The target is an ATP synthase F1 complex delta/epsilon subunit N-terminal domain-containing protein from Cryptophyceae: MLRAARRLAVRVPRGFRPPSRGLADDAAAKGGPIPTKLTFNLLAPHKAIFNKAEVDQVIVPGADGMFGVLPGHVPTIAELRPGMVEVTVASGDVKKYFLSSGFAFVHANSTLDVCGVEIVQLDELDPSAVSSGKSEAENALSSATDEVEKAKAQIAVDVYTTLTEALASNK

The starting design is a 64-residue minibinder: GFTEKEKKKLRKKFLRMAKRTREVFEATSDFFFPKSSGVDLEKLLEDFLEVMFQPFLEVVEEQQ

A model of the two together, with the target as the first chain:
């Protein structure tokens, strides 16, 4: 039975579905004008951080490099690496979220879904806790005795290093 | 639609993404979901993978 983890709802609604005929609705994209806004969903298992929000652009931490999504972006499925999701809601209104892993699904109709299991705002993080976590992960890496432990510790070091860098560069 | 070749590539991509998500989650979940939270981490991950990826898998596997 779930204990008081109310902030982290157990399930994402089951109505979240991509189109059954593919990554995007090709008929809706054909010959129509490109919208001026991107329709954006940012989803964690327990909450919708953005739900059909109209935004100017989103920059995501793709596994192959950071890339930006604007209205009219080509249909894409992208694996995400630990890094920042940057949402420009409007000129001068930029919000930043750390995502440890997940995926982005760009639809032909200028809709973007970004889904991840661990998504936090930088303002929600305690820099001391991030620094301590990094030190603990580094110690675990140096103490690891088998390859599974070593690989796990290395992933943790990489995530905490990315968090540390994001906190240091957040202006 | 997708061709059978495109569906196979997409399936491989989803499986790689699921494996990587599991690896990162297992390495970091104690920080993001402290044990005091009472969250069943294995169930959370399985629900995430099944609920969040299931629609994509259905598109890829509609002919299987």

The binder has two helices. The first runs from target I77 and E79 past E118 to a hydrophobic patch around L125, V130 and Y160. The second lies across target P45, F103, F105, C115 and V117.

All structures and binding effects described here are computed, not measured. Each candidate makes changes to the template, the best design up to that point.

Problem: How does F25W+E62H compare with the starting design?

Solution: It is predicted to diminish binding. In the template, binder F25 rests on target V117 and E118, while binder E62 has no steady partner. The candidate cannot be placed confidently. Tryptophan may be too bulky here, but neither change is tested alone.

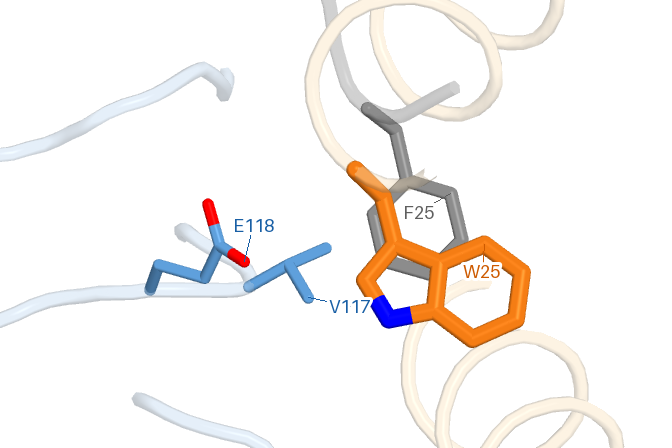
F25W is shown with the old side chain in gray, the new one in orange, and target V117 and E118 in blue. These views use one predicted model apiece and draw its polar contacts as dashes; a bond that most other predictions lack is treated as absent in the text.

Problem: What does R16Y do?

Solution: Predicted binding is about unchanged, so the template stays. A salt bridge to target E79 gives way to a hydrogen bond and packing with the same residue, and the binder shifts. The charge pair appears replaceable.

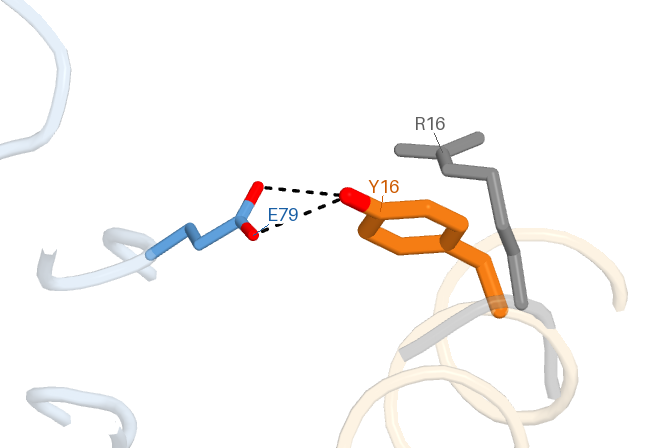
R16Y is shown beside target E79, with the old binder overlaid on the new pose.

Problem: What follows from E26P+E62K?

Solution: The pair is predicted to diminish binding greatly. Binder E26 only grazes target K152, and binder E62 makes no lasting contact, yet no reliable pose emerges. Proline lacks a backbone amide hydrogen and may disrupt the first helix, though the lysine could contribute.

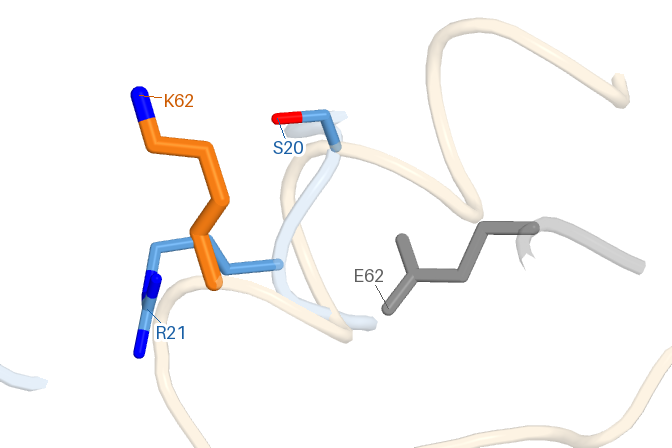
E62K is overlaid on the template's pose near target S20 and R21.

Problem: How does F32R+F33L fare?

Solution: Binding is predicted to diminish. Binder F32 normally lies against target F98, E118 and V120, and binder F33 also touches that glutamate. The new placement is uncertain. Arginine may suit this largely nonpolar spot poorly, but its effect cannot be separated from leucine's.

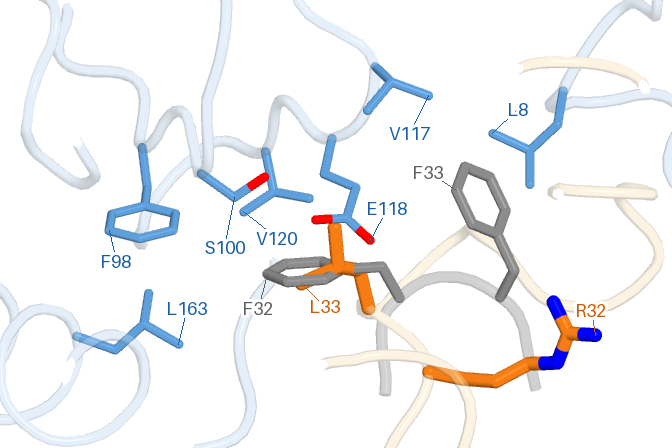
F32R+F33L is overlaid on the template's pose near target F98, E118 and V120.

Problem: What is the effect of F31M+F32M?

Solution: These changes are predicted to diminish binding. Binder F31 spans target L125, A129, V130 and Y160, next to the patch covered by binder F32. With no dependable pose for the candidate, one can only infer that flexible methionines fill this surface less well than flat rings.

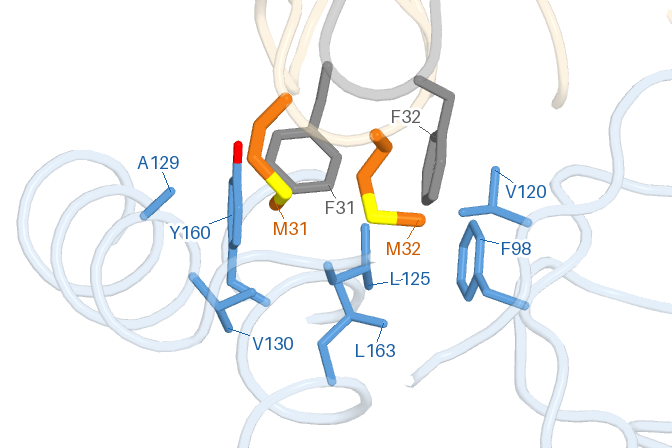
F31M+F32M appears with target F98, V120, L125 and Y160.

Problem: What happens with E26D+A27P?

Solution: Predicted binding diminishes sharply. Binder A27 sits against target I155 in the template, and the candidate finds no convincing position. Both new residues favor helices less than those they replace.

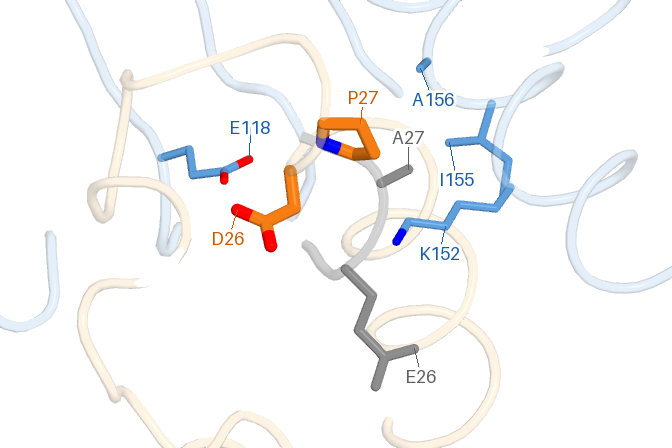
E26D+A27P is overlaid on the template's pose near target K152, I155 and A156.

Problem: What does A27P do alone?

Solution: It too is predicted to diminish binding greatly. The pose is again uncertain, so proline is sufficient for a large loss, probably by distorting the helix where it meets target I155.

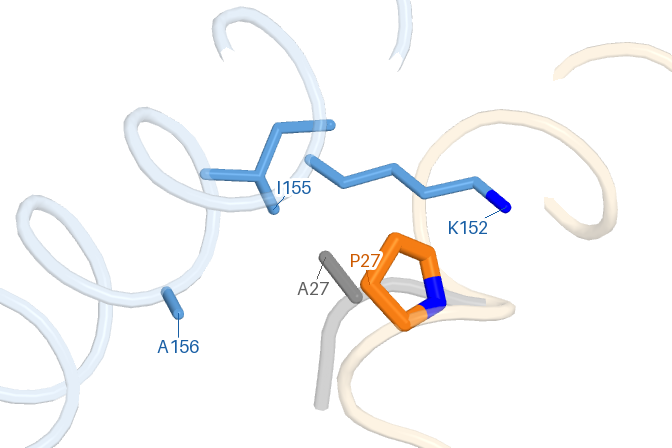
A27P is shown with target K152, I155 and A156.

Problem: How does A27G+E62A compare with the template?

Solution: The candidate is predicted to diminish binding. The binder shifts, and its G27 loses target I155 while merely brushing K152 and A156. Binder position 62 remains unengaged. Losing alanine's methyl group at 27 plausibly costs both packing and helix stability, although that change is not isolated.

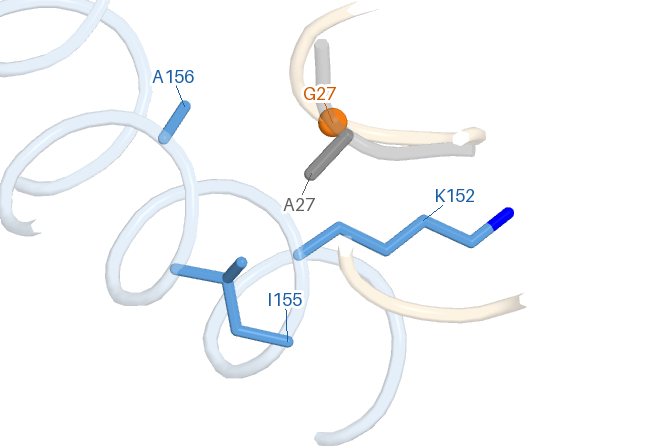
A27G is shown with target K152, I155 and A156.

Problem: What comes of T28W+M52V?

Solution: Binding is predicted to diminish steeply. Binder T28 hydrogen-bonds to target E118 and touches V159, while binder M52 meets target L43, F103 and C115. The candidate has no trustworthy pose. Tryptophan removes the hydroxyl and adds bulk, and valine has less reach, so either could be responsible.

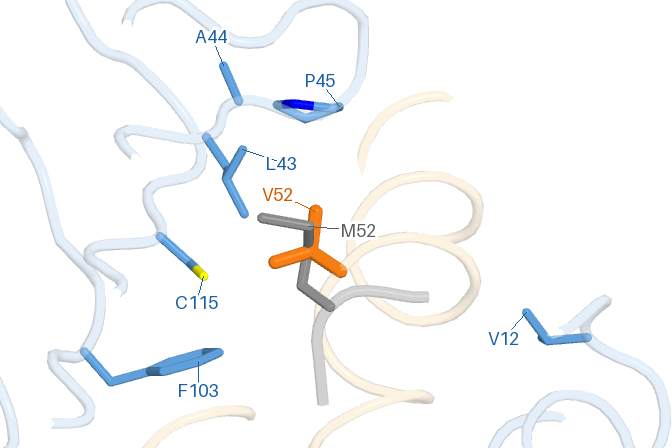
M52V appears with target L43, P45, F103 and C115.

Problem: What is the effect of F48I+F56Y?

Solution: The pair is predicted to boost binding greatly and becomes the template. Binder F48 covers target P45, F103, C115, G116 and V117, whereas the isoleucine keeps only V117. Binder Y56 leaves target P18, keeps F103 and F105, and adds C115 and a hydrogen bond to D113. As the pose shifts, binder F14 reaches target F103 and F105. The new hydroxyl, the room freed at 48, or both may explain the gain.

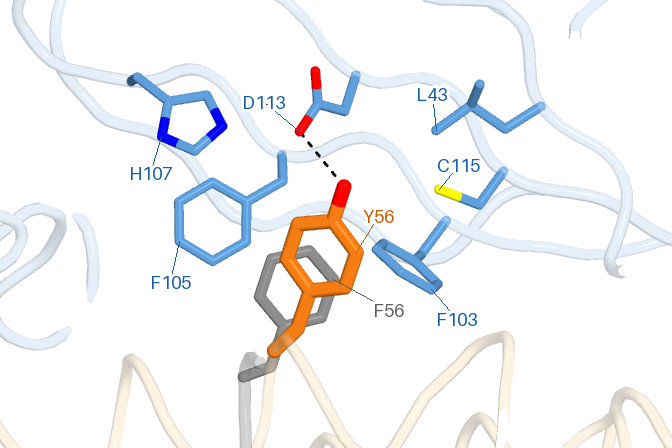
F56Y is shown with target F103, F105, D113 and C115, with the old binder overlaid on the new pose.

Problem: How does F2L+E26A fare?

Solution: It is predicted to diminish binding greatly. Binder position 2 loses a faint touch on target G22, and binder position 26 still grazes target K152, which explains little. The accompanying shift may matter more: binder F14 leaves target I77 and F105, and binder D47 loses a hydrogen bond to target H46.

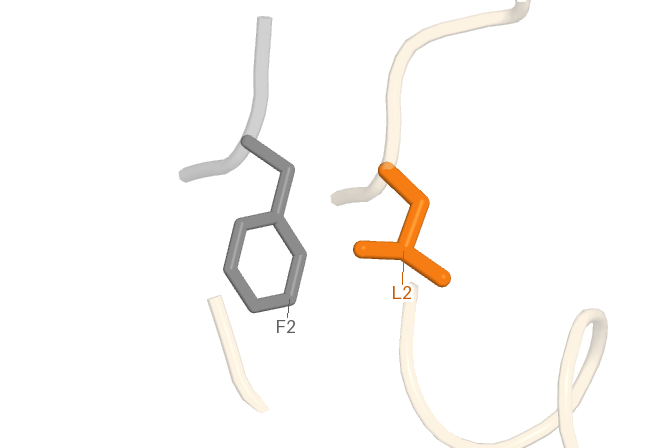
F2L is shown with the old binder overlaid on the new pose.

Problem: What follows from E26F+F31I?

Solution: Predicted binding diminishes sharply. Binder I31 retains only target Y160 from the ring's patch, while binder F26 hardly reaches target K152. The pose moves, and binder T28 loses its hydrogen bond to target E118. Poorer filling at 31 is a likely contributor.

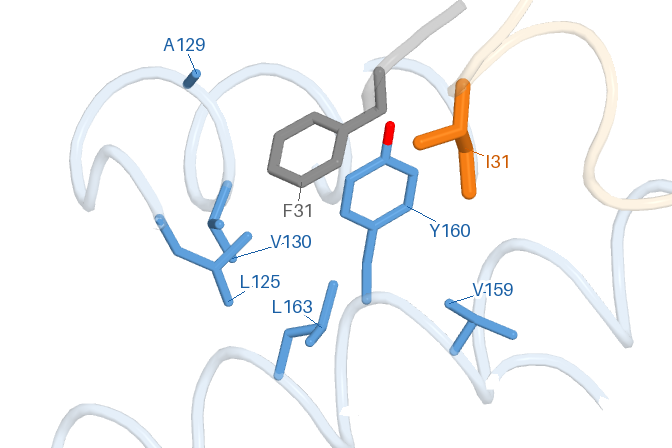
F31I appears with target L125, A129, V130 and Y160.

Problem: What happens with R16K+Q63L?

Solution: This candidate is predicted to boost binding, and both changes join the template. Binder position 16 gives up its salt bridge to target E79, and neither new side chain has a steady partner in the shifted pose. The contacts do not explain the gain.

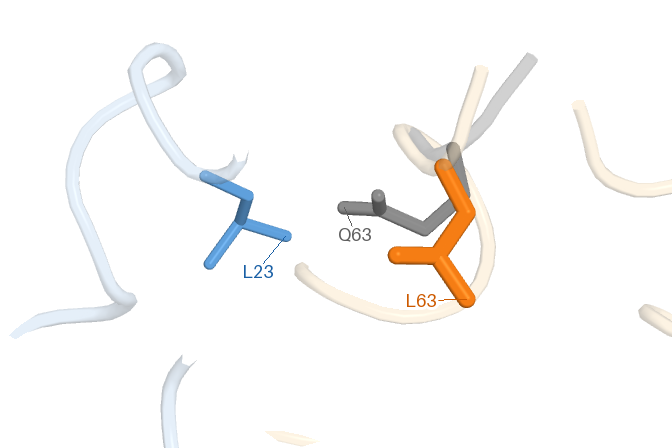
Q63L is shown near target L23, with the old binder overlaid on the new pose.

Problem: What does F31I do alone?

Solution: It is predicted to diminish binding greatly. Contact with target L125, A129 and V130 disappears again, and binder F25 and S29 lose their hold on target E118. Hydrophobicity alone seems insufficient here without the ring's reach.

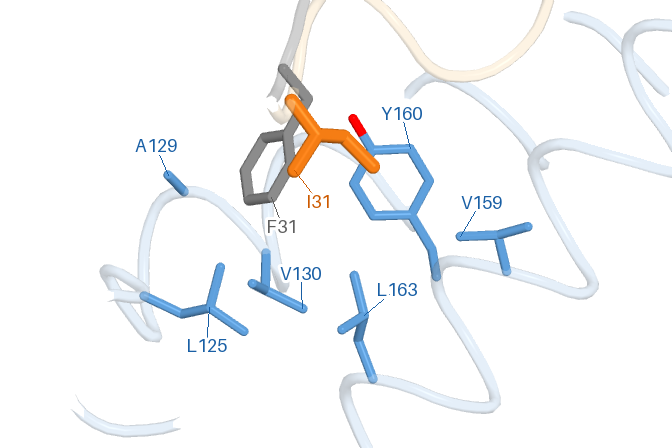
F31I is shown among target L125, A129, V130 and Y160.

Problem: How does M52W compare with the template?

Solution: Binding is predicted to diminish steeply. Methionine lies on target F103, C115, G116 and V117, while tryptophan keeps C115 and turns to L43, A44 and P45. The binder shifts, and its F25 and F33 lose target E118. The large ring probably unseats the surrounding interface.

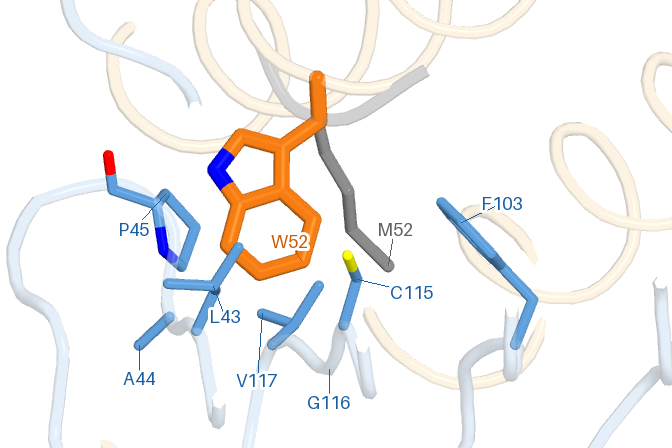
M52W appears with target L43, P45, F103, C115 and V117.

Problem: What comes of P55K?

Solution: The change is predicted to boost binding and is carried forward. Proline has no steady contact, whereas lysine lies along target F105 and forms a salt bridge with D113. In the adjusted pose, binder I48 gains target A44 and P45. Charge pairing and a more regular second helix may both help.

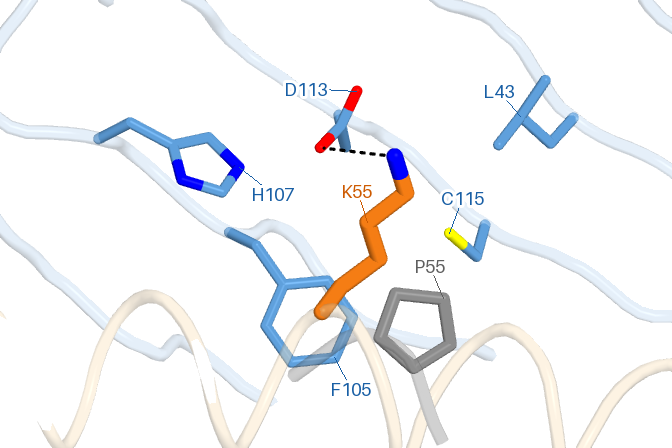
P55K is shown with target F105, H107 and D113, with the old binder overlaid on the new pose.

Problem: What is the effect of V24P+F32Y?

Solution: Together they are predicted to diminish binding greatly. Binder P24 keeps target S100, S101 and I155 and adds P82, but binder Y32 loses target F98 and V120, keeping only E118. Helix strain from proline or a hydroxyl in a nonpolar patch could account for the loss.

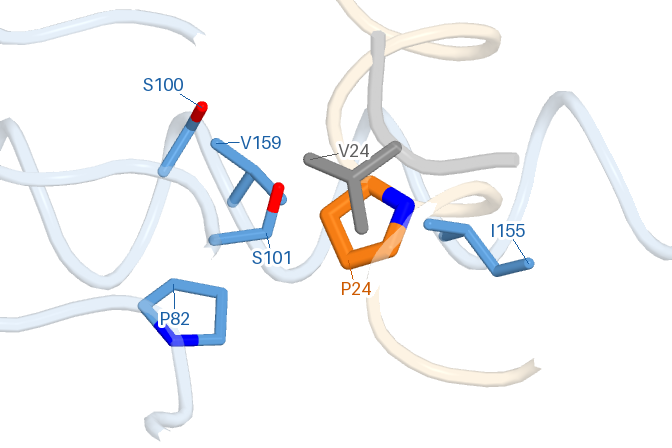
V24P appears with target P82, S100, S101 and I155.

Problem: How does A27V fare?

Solution: Predicted binding diminishes sharply. Valine keeps alanine's contacts with target I155 and A156 and adds K152. Farther away, binder A18, Y56 and E58 lose target F103, F105 and H107, respectively. A branched side chain may wedge this close approach open, so added local contact need not help.

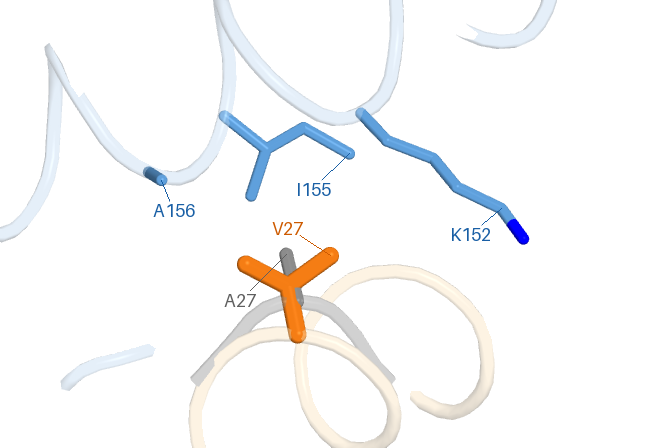
A27V is shown with target K152, I155 and A156.

The best design carries R16K+F48I+P55K+F56Y+Q63L and is predicted to bind far better than the start: GFTEKEKKKLRKKFLKMAKRTREVFEATSDFFFPKSSGVDLEKLLEDILEVMFQKYLEVVEELQ

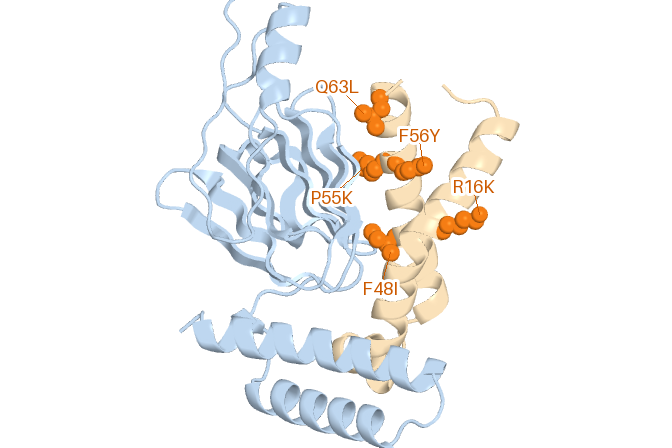
The final complex shows the target in pale blue and the binder in pale orange, with side chains that differ from the start as orange spheres.

For this target, the predictions favor a first helix with phenylalanine at 31 to span target L125, A129, V130 and Y160. They also favor small, helix-forming alanine at binder 27, against target I155 and A156. Paired changes give less direct support for keeping binder F32 on target F98 and V120, and binder F25 and T28 beside target E118.

On the second helix, they favor binder I48 and Y56 together, the former near target P45 and V117 and the latter on target I77 and F105. Binder 52 suits a flexible methionine over target C115, and binder 55 a lysine that pairs with target D113. A salt bridge to target E79 appears optional.

The predictions argue against proline within the binder's helices, glycine or valine at 27, isoleucine at 31 and tryptophan at 52, and more tentatively against polar groups at 32.